Binding a mixed polar and hydrophobic surface on a YbjN domain

A surface that mixes hydrophobic, polar and charged groups poses a chemical problem: covering nonpolar atoms is favorable, but each polar group that loses its water needs a new partner. The target here, a YbjN domain-containing protein from the TACK group, presents such a surface, with strands of mixed character bordered by acidic loops. The design is a helical minibinder of 71 residues.

Target sequence: MSPDPMDEIESYLSEMGVKYQRGEGYFASLWKIGEGSYMVAVLVGEEWITITTNIVDRERLRDDIDFYKALLNVHYALAEVRYHLDDEGNLGASTTIPISGLNKESFSSRFDSVLFAIDYFLNSIAPKFGIEVS

Starting binder: QKLSREEVLELVDKELGVDSFEEYINSLPEGSRMHRIYKSVIDNAVEQEDEENSKGFIRILKRLYKREQAQ

A model of the two together, with the target as the first chain:
Amino acid sequence: MSPDPMDEIESYLSEMGVKYQRGEGYFASLWKIGEGSYMVAVLVGEEWITITTNIVDRERLRDDIDFYKALLNVHYALAEVRYHLDDEGNLGASTTIPISGLNKESFSSRFDSVLFAIDYFLNSIAPKFGIEVS
Amino acid sequence: QKLSREEVLELVDKELGVDSFEEYINSLPEGSRMHRIYKSVIDNAVEQEDEENSKGFIRILKRLYKREQAQ
Repeated sequence: MSPDPMDEIESYLSEMGVKYQRGEGYFASLWKIGEGSYMVAVLVGEEWITITTNIVDRERLRDDIDFYKALLNVHYALAEVRYHLDDEGNLGASTTIPISGLNKESFSSRFDSVLFAIDYFLNSIAPKFGIEVS
Repeated sequence: QKLSREEVLELVDKELGVDSFEEYINSLPEGSRMHRIYKSVIDNAVEQEDEENSKGFIRILKRLYKREQAQ
């Protein structure tokens, strides 16, 4: 008898004091960080939970190899989250949790890591490369 | 600035790269899981009070759609 992952995650978000909106198969949580607003989505699949957000639309990114090398270098130090480009070239951050590894600690740590990735991009990466995020 | 339903659907079409996502939704069996999910996410996007929040739900819609198409 396995608990519904959606119900488990909802309890974790509530215990963390996170404001969210529940849909079928997902949660959406809006965060104001710096001057911007970021939606952190929790997508619940059959085997994987994905926590993801968009940070910078492709129109604002530089065609700059040093920027992409810097992102790759940061991943050497990151434990639970990665920056990504989606199919359209938009930059975001994401992490995954296998359904079999879902608990309050793994969820809260991974959710917080996505928020960290947003903050780190805004304060450390974007200024270094002159990227306007909003 | 609040987007109209028509404006949300135009952004959905553009973001997903399709001619009409609404027609695609209507082609799905009424009441099926994905029919309900897609309609619900679009309704949430329309209910938002500003464009950036609406875009957040449109990105959720895109992730769900792309995941489904990859199966």

All structures and shifts in binding described here come from computation, not experiment. The binder meets the target mainly through helices 3 and 4, and each variant adds one mutation to the best design so far.

The first variant, G56I in helix 4, ranks worse than the start. The binder's Gly56 only grazes target Met39, and with isoleucine the model cannot place the binder reliably. There may be too little room for a branched side chain, though there are no new contacts to confirm this.

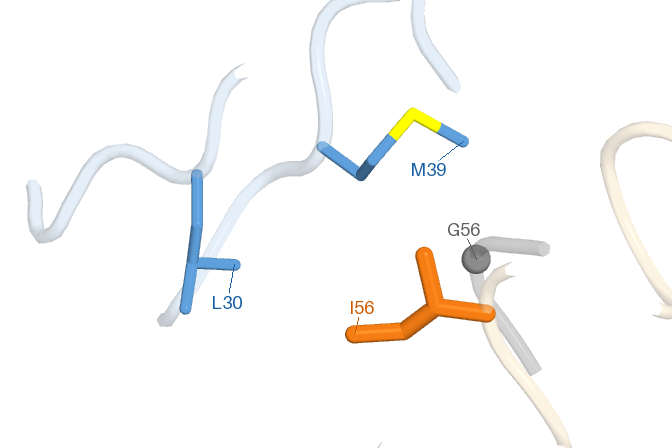
G56I beside target Leu30 and Met39, with the old residue in gray, the new one in orange and the target's residues in blue. The close-ups each come from a single predicted structure, whose polar contacts are dashed; a bond that most other predictions lack is treated as absent in the text.

I37H, in helix 3, is predicted to impair binding. The binder's Ile37 rests against target Glu24, whose side chain offers nonpolar carbons as well as a charge. The histidine variant yields no trustworthy complex, so a poor fit of its ring is only a conjecture.

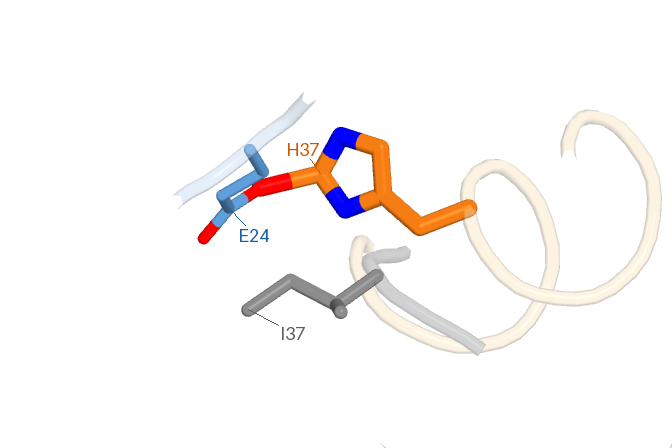
I37H with target Glu24.

With R67V, in helix 4, predicted affinity is lower. The long arginine just reaches target Leu43, Val44, Gly45 and Thr50. Valine is probably too short to do the same, but its binding arrangement is too uncertain to inspect.

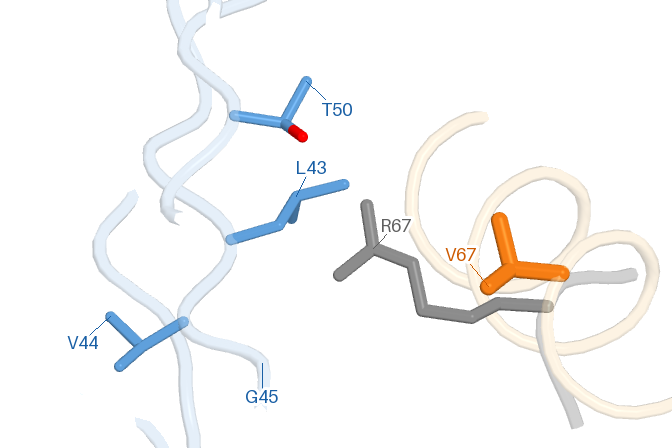
R67V with target Leu43, Val44, Gly45 and Thr50.

F57M, also in helix 4, ranks about the same as the start. Phenylalanine lies against target Gln21, Tyr26, Ala28 and Met39, and methionine keeps all but Gln21. Elsewhere, binder Ser40 gains hydrogen bonds to target Tyr26, while binder Asn44 loses one to target Gln21. A flexible hydrophobic chain seems an adequate substitute for the ring, but the start remains the best design so far.

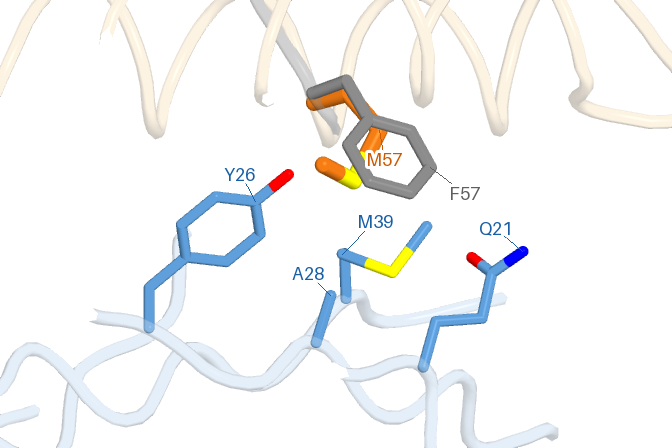
F57M with target Gln21, Tyr26, Ala28 and Met39.

N44D, in helix 3, is expected to enhance affinity. Both side chains form hydrogen bonds to target Gln21 and Tyr26, but a carboxylate is generally a stronger acceptor than an amide. Binder Ser40, one turn away, also settles against target Glu24 and gains hydrogen bonds to Tyr26, suggesting a better-seated helix. The mutation is carried forward.

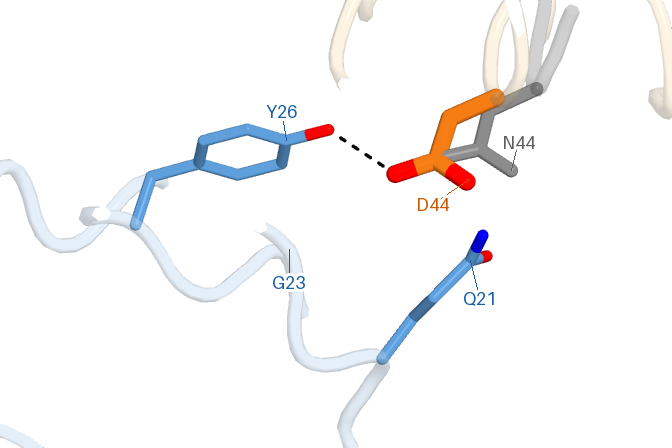
N44D with target Gln21, Gly23 and Tyr26.

Adding N53V in helix 4 gives a higher predicted affinity. Asparagine and valine both make only light contact with target Leu30 and Met39, so the contacts alone do not explain the gain. Plausibly, valine is easier to strip of water beside these nonpolar residues. The best design so far now carries N44D and N53V.

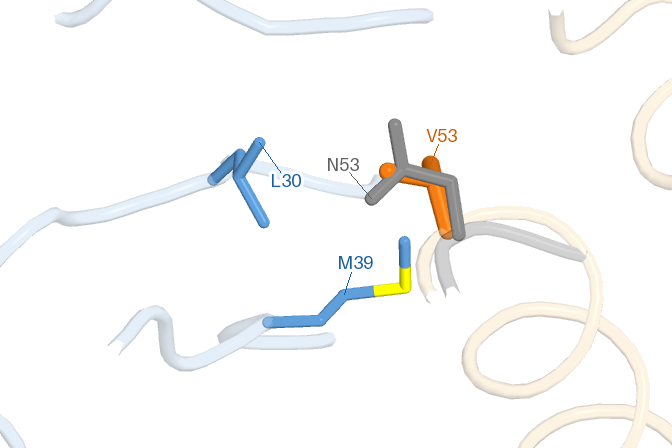
N53V with target Leu30 and Met39.

D19K, in a binder loop, leaves predicted affinity essentially unchanged. Neither residue keeps a steady contact with the target, which probably explains why even a charge reversal matters so little. Aspartate stays.

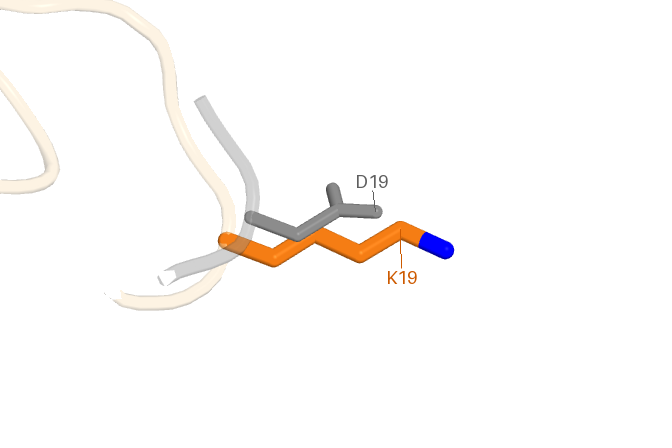
D19K, with no target residue near enough to be drawn.

F57I ranks worse than the best design so far. Where phenylalanine fits against four target residues, isoleucine merely brushes Gln21, Tyr26 and Met39 and misses Ala28. Binder Ser40 also loses its hydrogen bonds to target Glu24 and Tyr26. Since methionine is tolerated, this position appears to need reach and shape as well as hydrophobicity. Isoleucine is shorter and branches close to the backbone.

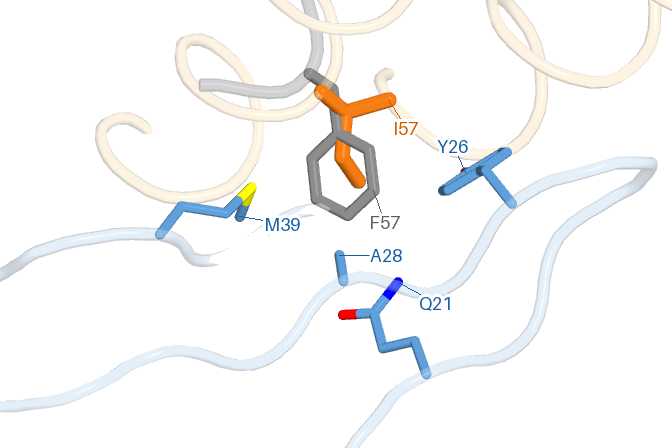
F57I with target Gln21, Tyr26, Ala28 and Met39.

R63I, in helix 4, is predicted to improve binding greatly. Arginine lies against target Leu43 and forms a hydrogen bond to Thr52, but it also brings its positive charge near target Arg82. Isoleucine keeps only the Leu43 contact. Relief from repulsion, together with a nonpolar partner for the leucine, probably outweighs the lost hydrogen bond. Other contacts appear too: binder Arg36 and Asp44 press against target Glu24 and Gln21, respectively, and binder Arg59 gains a hydrogen bond to target Asn54. R63I joins N44D and N53V in the best design so far.

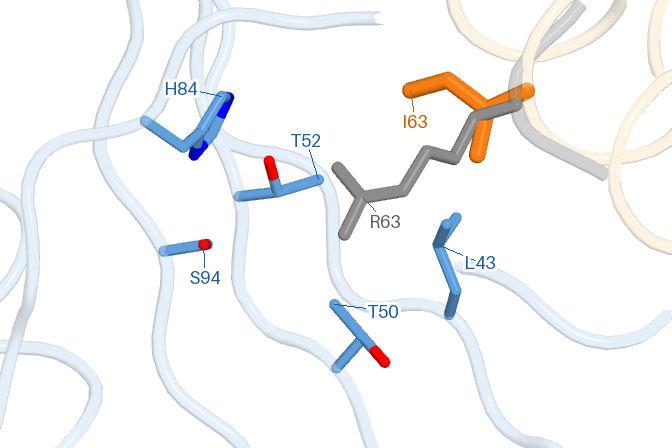
R63I with target Leu43, Thr50, Thr52, His84 and Ser94.

D44N, which restores the starting residue, is expected to reduce affinity. Asparagine still forms hydrogen bonds to target Gln21 and Tyr26, but it sits less snugly against Gln21, and binder Ser40 and Val41 lose their hydrogen bonds to Tyr26. This mirrors N44D and supports the inference that aspartate steadies a network extending beyond its own side chain.

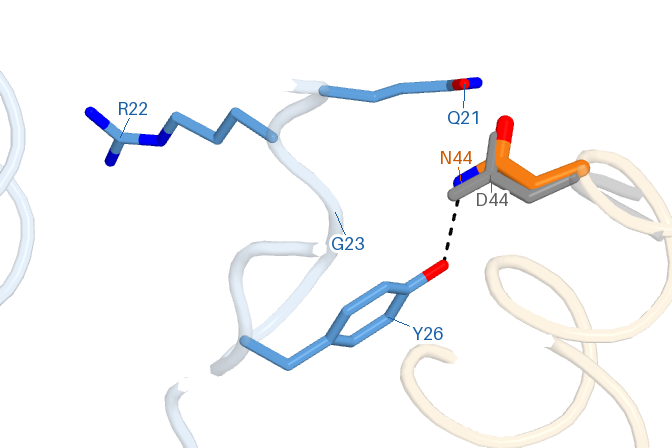
D44N with target Gln21, Arg22, Gly23 and Tyr26.

The I37N variant is about as likely to bind, by the model, as the best design so far, and it is not kept. Asparagine leans on target Glu24 as isoleucine does. Binder position 37 therefore seems not to require a hydrophobic residue, and histidine's difficulty may lie in its size or shape more than its polarity.

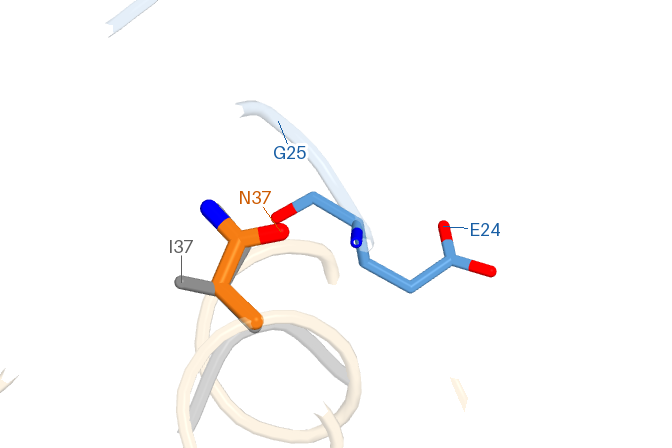
I37N with target Glu24 and Gly25.

With D44M, predicted affinity is far lower. Methionine gives up aspartate's hydrogen bonds and only skims target Gln21, Arg22 and Tyr26. Binder Arg36 and Ser40 lose contacts with target Glu24 as well. The three residues tried at position 44 thus follow their strength as hydrogen-bond acceptors: aspartate, then asparagine, then methionine.

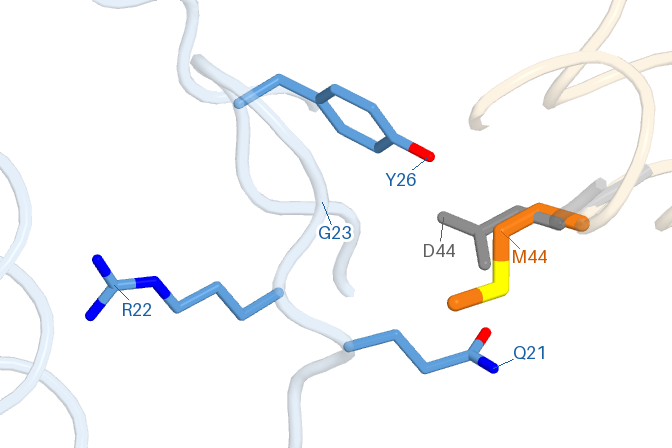
D44M with target Gln21, Arg22, Gly23 and Tyr26.

R33E, in helix 3, makes no clear difference to the ranking. Arginine has a glancing contact with target Glu46, whereas glutamate has no lasting partner on the target. Binder Arg59 loses its hydrogen bond to target Asn54 without evident cost. Position 33 appears peripheral, and arginine is retained.

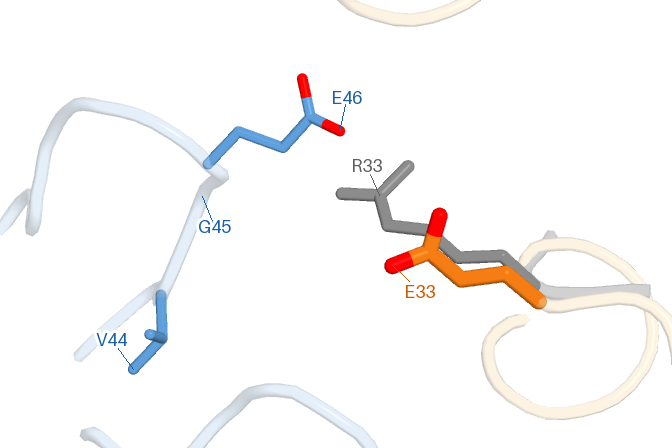
R33E with target Val44, Gly45 and Glu46.

One turn along the helix, R36K is expected to leave affinity much as it is. Lysine still lies against target Glu24 but lacks arginine's salt bridge to it, while binder Lys66 gains a contact with target Asp87. That salt bridge seems dispensable when a long, positive side chain stays in place. The mutation is not adopted.

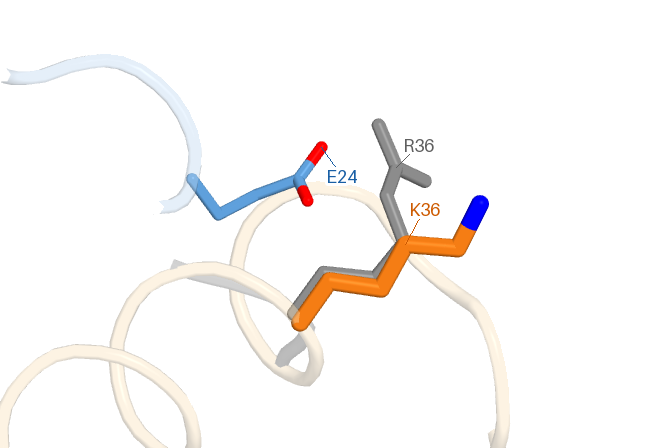
R36K with target Glu24.

S40I, in helix 3, ranks far worse. Serine forms hydrogen bonds to the backbone of target Glu24 and, through both its hydroxyl and its own backbone, to target Tyr26. Isoleucine contacts target Gly23 and Glu24 but makes none of these bonds, and binder Arg36, Val41 and Asp44 each lose a contact. The likely cause is twofold: the hydroxyl is gone, and the added bulk disturbs the close approach of the helix.

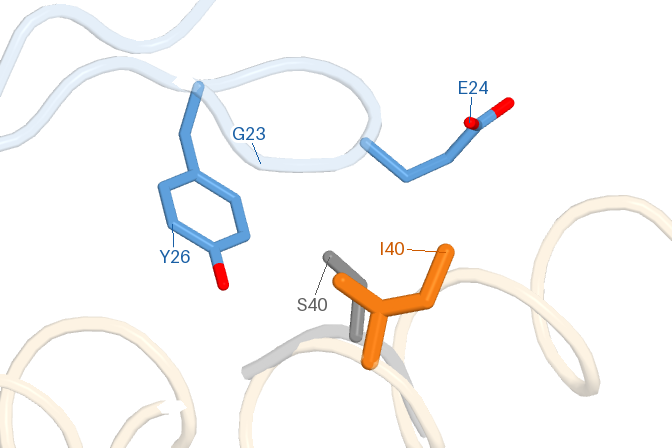
S40I with target Gly23, Glu24 and Tyr26.

For K62E, in helix 4, predicted affinity holds roughly steady. A salt bridge to target Glu88 gives way to a negative charge near target Asp87 and Glu88. These contacts would suggest a penalty, so they do not explain the result, although water may screen charges along this loop. Lysine remains.

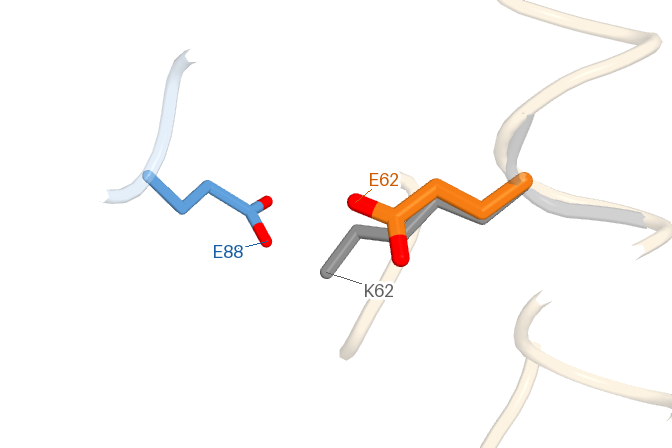
K62E with target Glu88.

K66R, a turn further along, ranks level with the best design so far and is set aside. Lysine pairs with target Glu88, and arginine with both Asp87 and Glu88. As with K62E, changing the charge pairing at this loop seems to count for little, perhaps because salt bridges must compete with hydration.

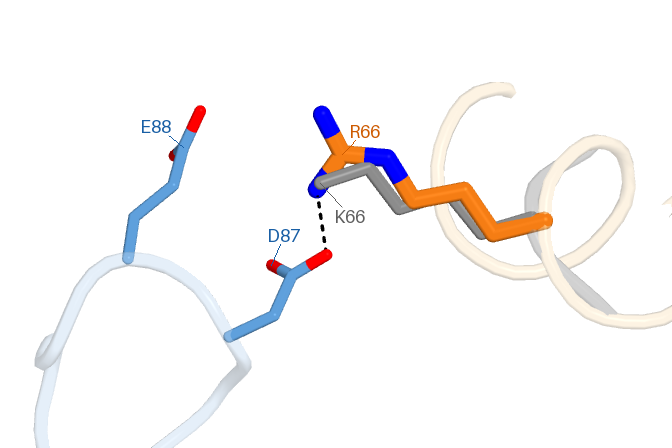
K66R with target Asp87 and Glu88.

V41M, in helix 3, is predicted to impair binding severely. Both residues lie against target Tyr26, but with methionine the backbone hydrogen bond to that tyrosine disappears. Binder Ser40 loses its bonds to it as well, and binder Asp44 sits less closely against target Gln21. Compact valine probably leaves room for this network in a way that the longer chain cannot.

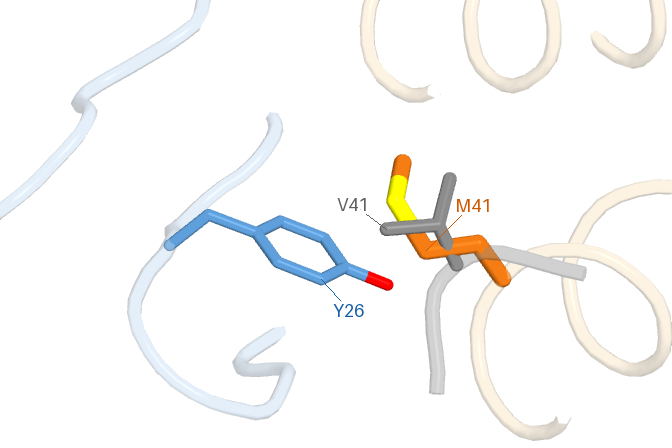
V41M with target Tyr26.

The R36H variant is far less likely to bind, by the model. Arginine lies along target Glu24 and forms a salt bridge with it, whereas histidine scarcely reaches it. Binder Ser40 also loses a hydrogen bond to target Tyr26, and a new contact between binder Lys66 and target Asp87 does not compensate. Given that lysine is tolerated, histidine presumably lacks the length, the positive charge or both.

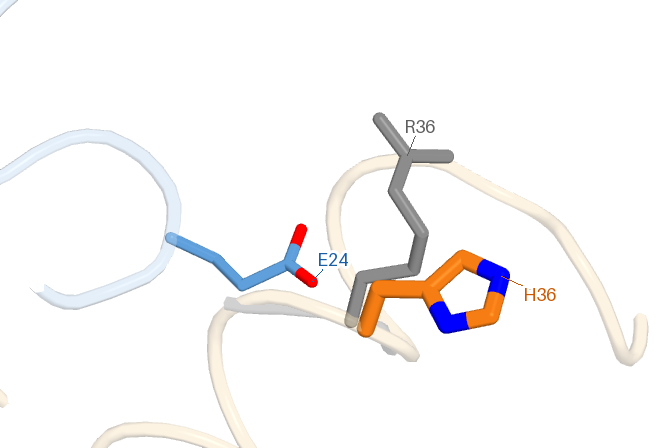
R36H with target Glu24.

The best design overall combines N44D, N53V and R63I. It ranks far better than the start, and its interface is predicted with confidence.

Final binder: QKLSREEVLELVDKELGVDSFEEYINSLPEGSRMHRIYKSVIDDAVEQEDEEVSKGFIRILKILYKREQAQ

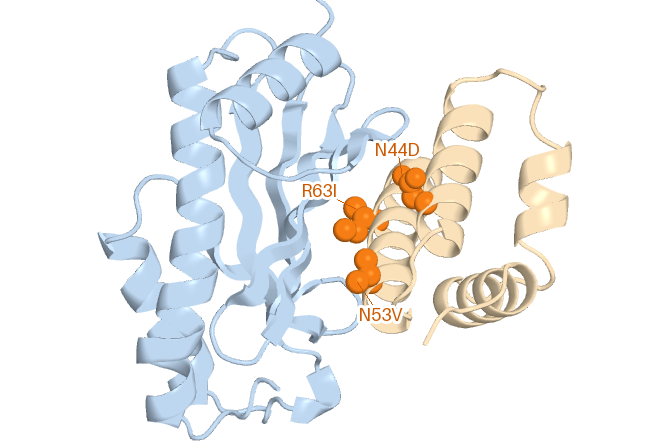
The final complex, with the target in pale blue, the binder in pale orange and the side chains that differ from the start as orange spheres.

On binder helix 3, the predictions favor a close polar fit to target Gln21, Glu24 and Tyr26. This calls for a small hydrogen-bonding residue at position 40 (serine), a compact hydrophobic one at 41 (valine), a strong acceptor at 44 (aspartate) and a long, positive side chain at 36 (arginine or lysine). The largest predicted losses come from bulkier nonpolar residues at 40, 41 or 44 and from histidine at 36. Position 37 accepts isoleucine or asparagine, but histidine is disfavored.

On binder helix 4, the predictions favor nonpolar partners for the target's hydrophobic strand residues: valine at 53 near Leu30 and Met39, phenylalanine or methionine at 57 across Tyr26, Ala28 and Met39, and isoleucine at 63 against Leu43. They argue against isoleucine at 57 and against a positive charge at 63, near target Arg82. They also support keeping binder Gly56 and Arg67, though for less certain reasons. The charged residues swapped at binder positions 19, 33, 62 and 66 change little, so the priority is to preserve the hydrogen bonds around target Tyr26 while matching the nonpolar surface beside it.